Engineer: The target is a tail fiber assembly protein, or possibly one domain of it, and the binder is a nanobody.

Target: MQERIFYSAQTNGFYPYSLFDDYNNAGNWPNDAVEISDRWYNYLLDGQSTGKIITSNEYGLPILSDPPMPSKDELIQVAEVEKQRLLTGATIVIAPLQDAVDLGIATEKEISLLQEWKKYRVLINRIDSSTAPDIDWPELP

Starting nanobody: QVQLVESGGGLVQAGGSLRLSCAASGSISSYFYTGWYRQAPGKQRELVAAITRSGGTVYADSVKGRFTLSRDNAKNTVYLQMNSLKPEDTAVYYCNVFQSRAYWGQGTQVTVSS

Here is the predicted structure of the unmutated complex.
Amino acid sequence: MQERIFYSAQTNGFYPYSLFDDYNNAGNWPNDAVEISDRWYNYLLDGQSTGKIITSNEYGLPILSDPPMPSKDELIQVAEVEKQRLLTGATIVIAPLQDAVDLGIATEKEISLLQEWKKYRVLINRIDSSTAPDIDWPELP
Amino acid sequence: QVQLVESGGGLVQAGGSLRLSCAASGSISSYFYTGWYRQAPGKQRELVAAITRSGGTVYADSVKGRFTLSRDNAKNTVYLQMNSLKPEDTAVYYCNVFQSRAYWGQGTQVTVSS
């Protein structure tokens, strides 16, 4: 491969020299770009195929590292969004079933579905998002 | 083991658009979330957008209204449509899924010129 590859610790990005004119004309070629060897570049790619990530070391050079975990706050945020979406969805399904029961016109099937969906909604409401990601989501009825 | 294949990064003028893609080896509708993080130089990696199992979406405040996360379950692919790009959006963007642990793509560079 004749492509010269540059790395910027500022962007954690790789920049093929064949694109230098494009980046430079746009003012976006990183001023900290350093050339890396094809051998090192391939080493980094091989590590990624096994689940490592590429980060910069204290010298501005690319190295392999273990993948980070999302923050607890981010996991809680995602769990809370899911919980609220599931509660809203269940409420939408429950409303017409409850109306049929209240009006005394519900079929036996509608009564059974209402009970299943109410149980589901109770279980979702009991979920504590602060335990993310260790959440046992109930199955849809 | 989850494998993630990213594409779509590059160089774009301010105000322009890019579409990032991430294909996953497993069913994307079964993950706790699938989404995108980004990391600018000298900054911590930050959540950009995530889609939950049921399809709920989370967006960072800085990208709301400009970025749209979508999912194609048939292709096990998520997309990040990035519109009205700003120089502040310049970063390495990482596809990410979470199931029992976090899995990350290799990252794709997005560079927005002023």

Where is the site?

Analyst: It centres on the target's helical stretch from Glu74 to Leu86, with the loop from Pro67 to Pro70 and nearby Pro133. Numbering is sequential along each chain, with no antibody scheme. All structures and outcomes here are computed, not measured.

Engineer: Take the start as the baseline. The first mutant swaps Tyr33 to Leu in CDR1 and Val58 to Lys in CDR2.

Analyst: Tyr33 rests on the target's Val78, and Val58 on its Gln77, Val78 and Val81. The mutant comes out far behind in the prediction, with no reliable placement. Lysine may bring an unwelcome charge to those valines, though either swap could be responsible.

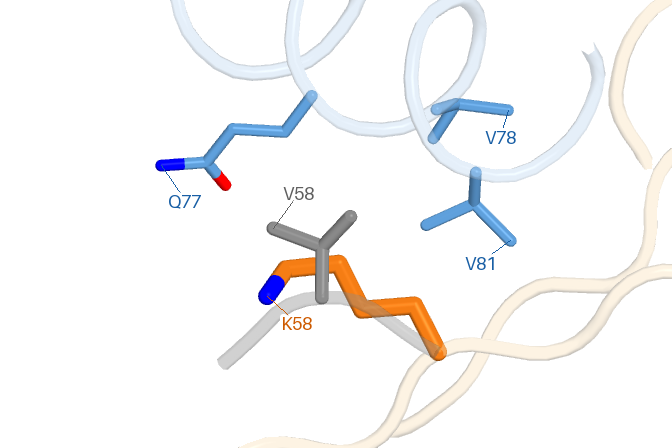
Val58 to Lys beside the target's Gln77, Val78 and Val81, with the old side chain gray, the new orange and target residues blue. The close-ups each come from a single predicted structure, whose polar contacts are dashed; the text goes by what most predictions agree on, which may be fewer bonds.

Engineer: What about Arg53 to Phe with Gly56 to Leu, both in CDR2?

Analyst: Arg53 grazes the target's Glu82 and Trp137, and Gly56 its Val81 and Arg85. The pair is predicted to diminish binding sharply, and no dependable pose emerges. Such light contacts explain little, but losing glycine's flexibility might strain the loop.

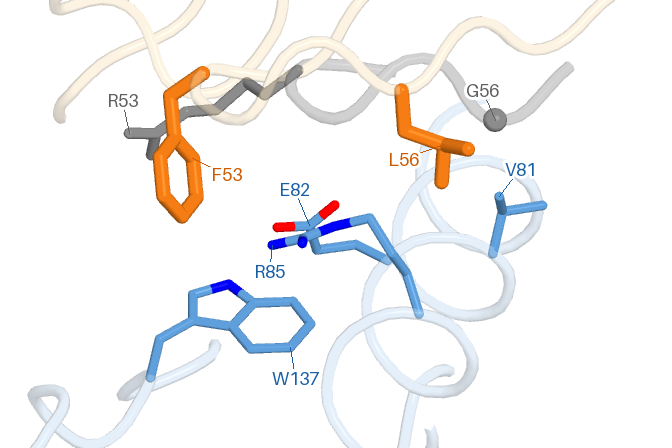
Arg53 to Phe and Gly56 to Leu, with the target's Val81, Glu82, Arg85 and Trp137.

Engineer: And Thr52 to Ala in CDR2, plus Phe98 to Glu in CDR3?

Analyst: Thr52 lies against the target's Val81 and Glu82, hydrogen-bonding to the latter. Phe98 fills a hydrophobic patch formed by the target's Met69, Pro70, Leu75 and Pro133. This mutant is predicted to bind far more weakly, and its position is uncertain. Alanine cannot make that side-chain bond, and glutamate probably suits the oily patch poorly.

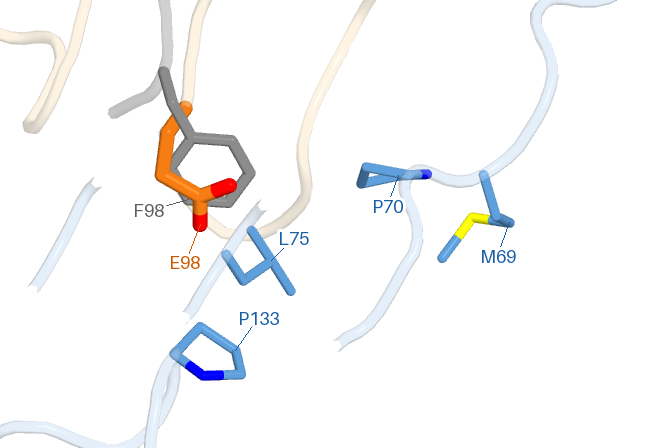
Phe98 to Glu with the target's Met69, Pro70, Leu75 and Pro133.

Engineer: Suppose we combine Gly56 to Arg and Phe98 to Val.

Analyst: Gly56 skims the target's Val81 and Arg85, while Phe98 covers the patch. The prediction puts this far behind, without a trustworthy pose. Valine may be too short to span the patch, and the new arginine could repel the target's Arg85.

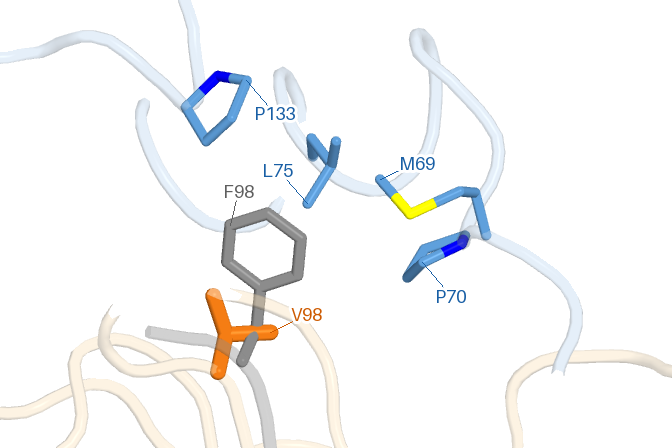
Phe98 to Val, overlaid on the baseline pose, with the target's Met69, Pro70, Leu75 and Pro133.

Engineer: How does Gly55 to Met with Thr57 to Ser fare?

Analyst: In CDR2, Gly55 only brushes the target's Arg85, and Thr57 its Val81. Predicted binding falls steeply, and the mutant finds no convincing placement. The contacts don't explain it; the turn may need glycine.

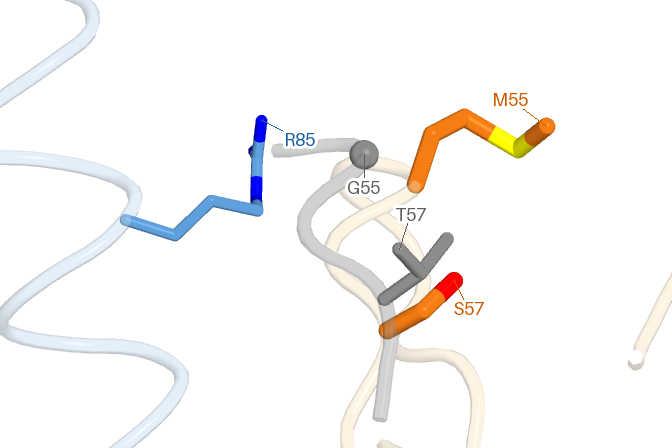
Gly55 to Met and Thr57 to Ser, with the target's Arg85.

Engineer: Next is Tyr33 to Met together with Phe98 to Tyr.

Analyst: Tyr33 touches the target's Val78, and Phe98 the patch. This mutant comes out far ahead in the prediction, so both swaps enter the baseline. Met33 keeps Val78 and also reaches the target's Pro70, while Tyr98 retains all four patch contacts. The binder's Thr52 gains Val78, and its Ala102 loses Pro70. Flexible methionine plausibly bridges helix and loop while the ring preserves the packing, but neither swap can take sole credit.

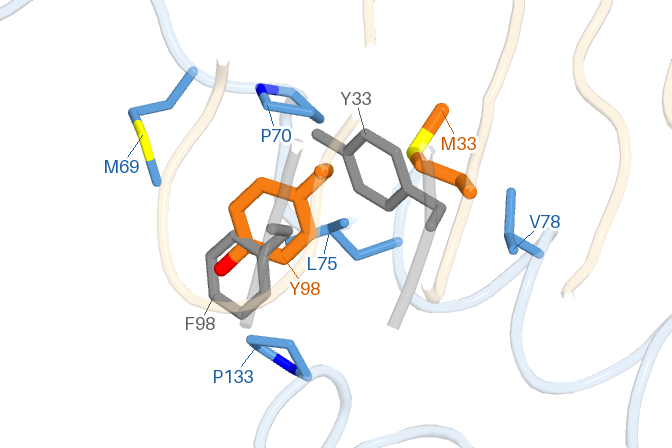
Phe98 to Tyr and Tyr33 to Met, with the target's Met69, Pro70, Leu75, Val78 and Pro133.

Engineer: From there, what do Ser54 to Thr and Tyr98 to Arg do?

Analyst: Ser54, in CDR2, hydrogen-bonds to the target's Glu82 and Arg85 through both backbone and side chain. Tyr98 occupies the patch. The swaps are predicted to diminish binding greatly, leaving the pose unresolved. Threonine's methyl may crowd those bonds, and arginine would put a charge on a nonpolar surface.

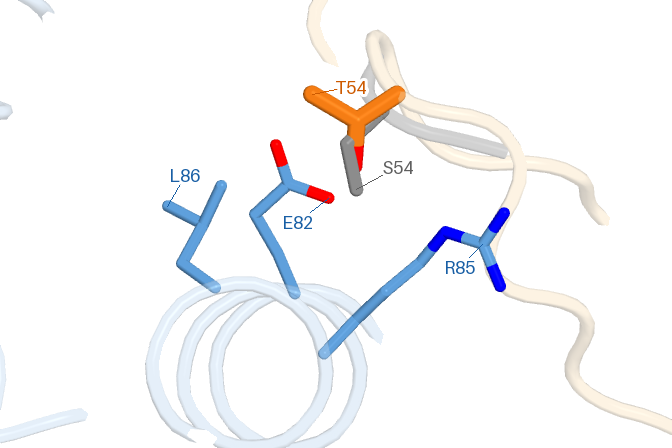
Ser54 to Thr, overlaid on the baseline pose, with the target's Glu82, Arg85 and Leu86.

Engineer: And Met33 to Val with Ser54 to Gly?

Analyst: Met33 spans the target's Pro70 and Val78, and Ser54 bonds to its Glu82 and Arg85. The mutant lands far behind in the prediction, with no credible pose. Valine probably lacks the reach, and glycine has no hydroxyl to offer.

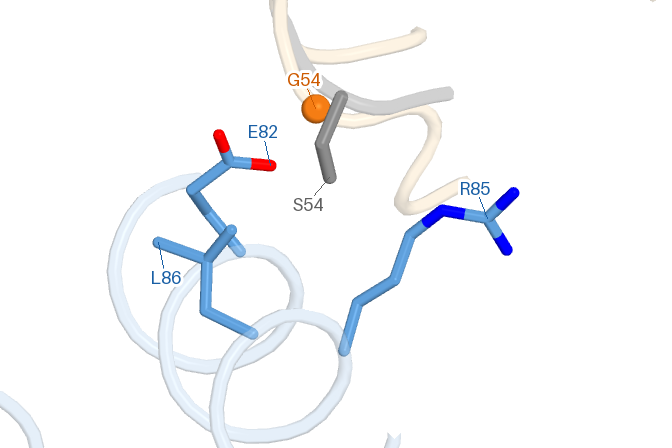
Ser54 to Gly, overlaid on the baseline pose, with the target's Glu82, Arg85 and Leu86.

Engineer: What if Met33 to Tyr restores the original residue, alongside Tyr98 to Trp?

Analyst: Met33 contacts the target's Pro70 and Val78, and Tyr98 the whole patch. Much weaker binding is predicted. Trp98 keeps the patch, but Tyr33 touches only Val78. The binder's Phe32 trades the target's Leu75 for Trp137, and its Ala102 regains Pro70. Hydrogen bonds disappear from Ser54 to the target's Arg85 and from framework Trp104 to the target's Pro68 backbone. The bulkier pair may shift the whole nanobody.

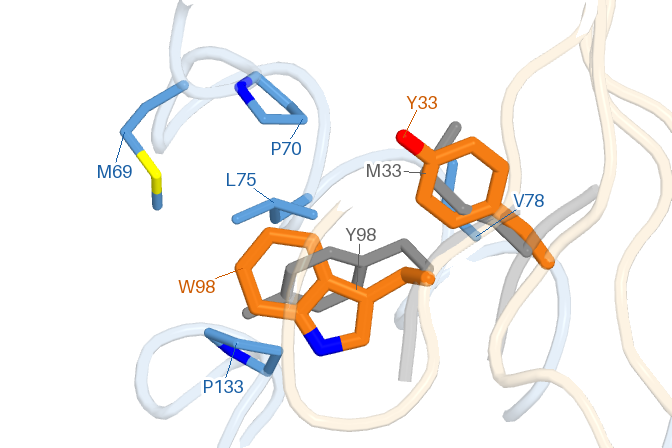
Tyr98 to Trp and Met33 to Tyr, overlaid on the mutant's pose, with the target's Met69, Pro70, Leu75, Val78 and Pro133.

Engineer: Consider Thr52 to Ile with Tyr98 to Trp.

Analyst: Thr52 meets the target's Val78, Val81 and Glu82, bonding to the last, and Tyr98 sits in the patch. This comes out far behind in the prediction and cannot be placed with confidence. Isoleucine, like alanine, lacks the hydroxyl for Glu82, and tryptophan may be oversized.

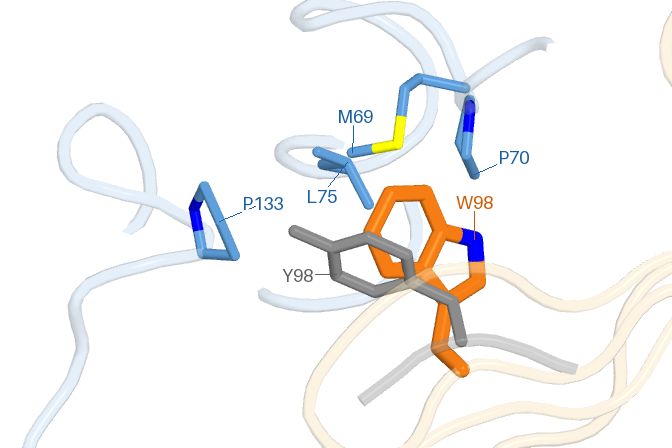
Tyr98 to Trp, overlaid on the baseline pose, with the target's Met69, Pro70, Leu75 and Pro133.

Engineer: How about Met33 to Ile and Arg53 to Phe?

Analyst: Met33 lies across the target's Pro70 and Val78, while Arg53 just reaches its Glu82. The mutant is predicted to bind much more weakly, with no settled pose. Branched isoleucine may not follow methionine's path, and phenylalanine gives up a positive charge near that glutamate.

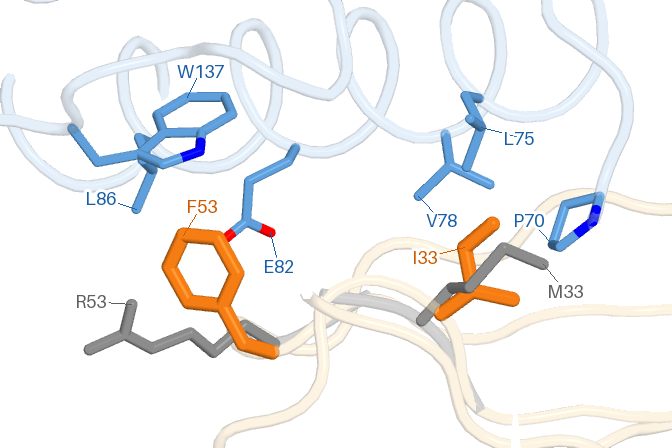
Met33 to Ile and Arg53 to Phe, overlaid on the baseline pose, with the target's Pro70, Leu75, Val78, Glu82, Leu86 and Trp137.

Engineer: And Phe32 to Tyr in CDR1, with Val58 to Asn?

Analyst: Phe32 nestles against the target's Leu75, Val78 and Ala79, and Val58 against its Gln77, Val78 and Val81. Predicted binding drops heavily, and the placement is unreliable. Both swaps add polar groups against largely hydrophobic surface, which is probably costly.

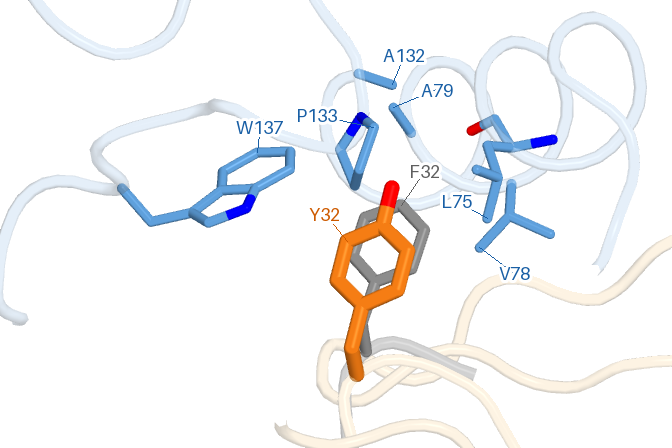
Phe32 to Tyr, overlaid on the baseline pose, with the target's Leu75, Val78, Ala79, Ala132, Pro133 and Trp137.

Engineer: What happens with Gly55 to Asp and Tyr98 to Leu?

Analyst: Gly55 lightly touches the target's Glu82 and Arg85, and Tyr98 covers the patch. This one comes out behind in the prediction. Asp55 only grazes Arg85, and Leu98 keeps Met69 and Pro133 but loses Pro70 and Leu75. The binder's Phe32 picks up the target's Ala132 and Pro133, while its Thr52 loses Val78. Leucine seems to offer suitable chemistry but too little surface.

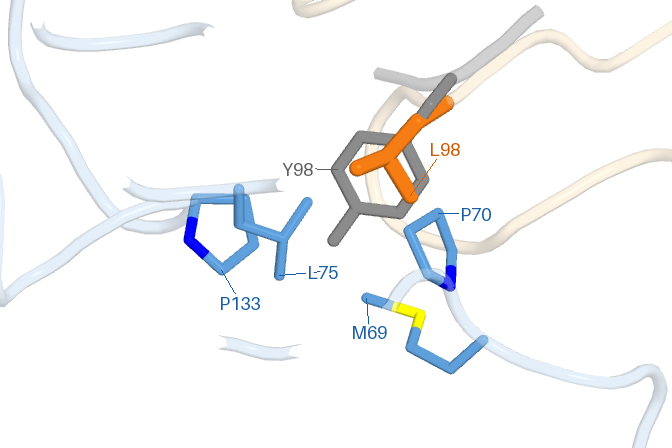
Tyr98 to Leu with the target's Met69, Pro70, Leu75 and Pro133.

Engineer: Now pair Ser54 to Gly with Val58 to His.

Analyst: Ser54 bonds to the target's Glu82 and Arg85, and Val58 leans on its Gln77, Val78 and Val81. The pair is predicted to diminish binding markedly. Gly54 retains only a backbone bond to Arg85. His58 touches Gln77 and Val81 and hydrogen-bonds to Gln77, but loses Val78. The new bond apparently cannot repay those losses.

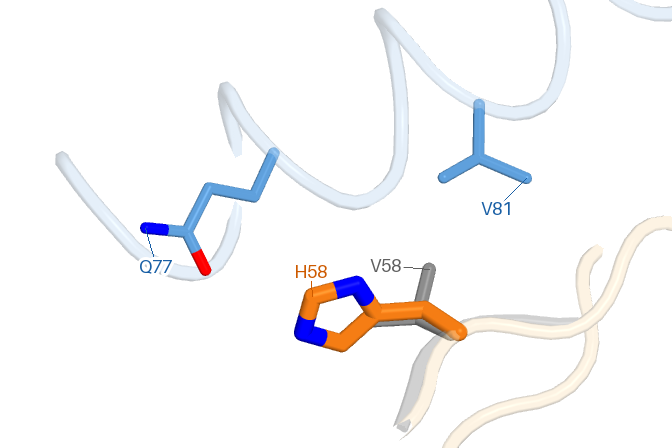
Val58 to His, overlaid on the mutant's pose, with the target's Gln77 and Val81.

Engineer: What about Ala102 to Ile, in CDR3?

Analyst: Ala102 touches the target's Met69. The swap is predicted to boost binding, and it joins the baseline. Ile102 reaches the target's Pro67, Met69 and Pro70, although the binder's Phe32 loses Leu75 and its Tyr98 loses Pro70. As the only swap, it earns the credit, probably because a larger hydrophobic side chain covers more of the proline-rich loop.

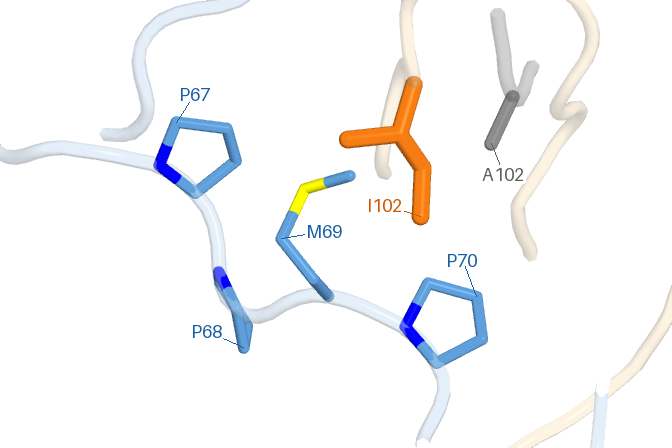
Ala102 to Ile with the target's Pro67, Pro68, Met69 and Pro70.

Engineer: Which design is best overall?

Analyst: The one carrying Tyr33 to Met, Phe98 to Tyr and Ala102 to Ile. It is predicted to bind far more tightly than the start, with moderate confidence in the modelled interface.

Final nanobody: QVQLVESGGGLVQAGGSLRLSCAASGSISSYFMTGWYRQAPGKQRELVAAITRSGGTVYADSVKGRFTLSRDNAKNTVYLQMNSLKPEDTAVYYCNVYQSRIYWGQGTQVTVSS

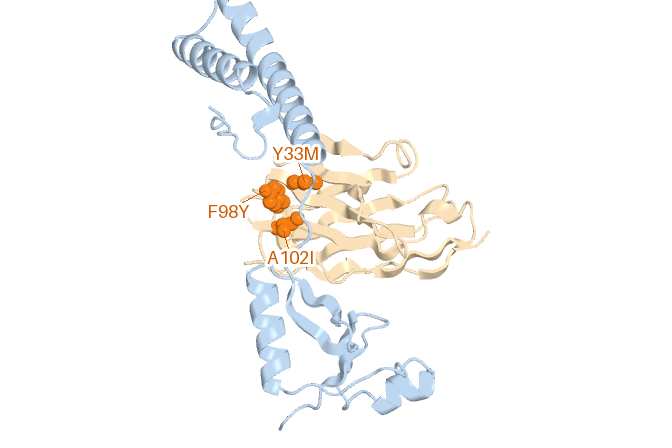
The whole final complex, with the target pale blue, the binder pale orange and the changed side chains as orange spheres.

Engineer: So what does this target want from a binder?

Analyst: The predictions favor hydrophobic coverage of the target's loop and adjoining helix: Ile102 on Pro67, Met69 and Pro70, flexible Met33 between Pro70 and Val78, and a single aromatic ring at binder position 98 against Met69, Leu75 and Pro133. They also favor keeping the binder's nonpolar Phe32 and Val58 around Val78, and the small hydroxyl side chains of Thr52, bonded to the target's Glu82, and Ser54, bonded to Glu82 and Arg85. In the framework, left unchanged throughout, Tyr37 bonds to the target's Glu74 and Trp104 to its Pro68 backbone.

On the binder, the predictions argue against charged, smaller or bulkier residues at 98, branched ones at 33, polar ones at 32 and 58, and replacing Arg53, Gly55 or Gly56. Those warnings all come from paired swaps, so each is tentative.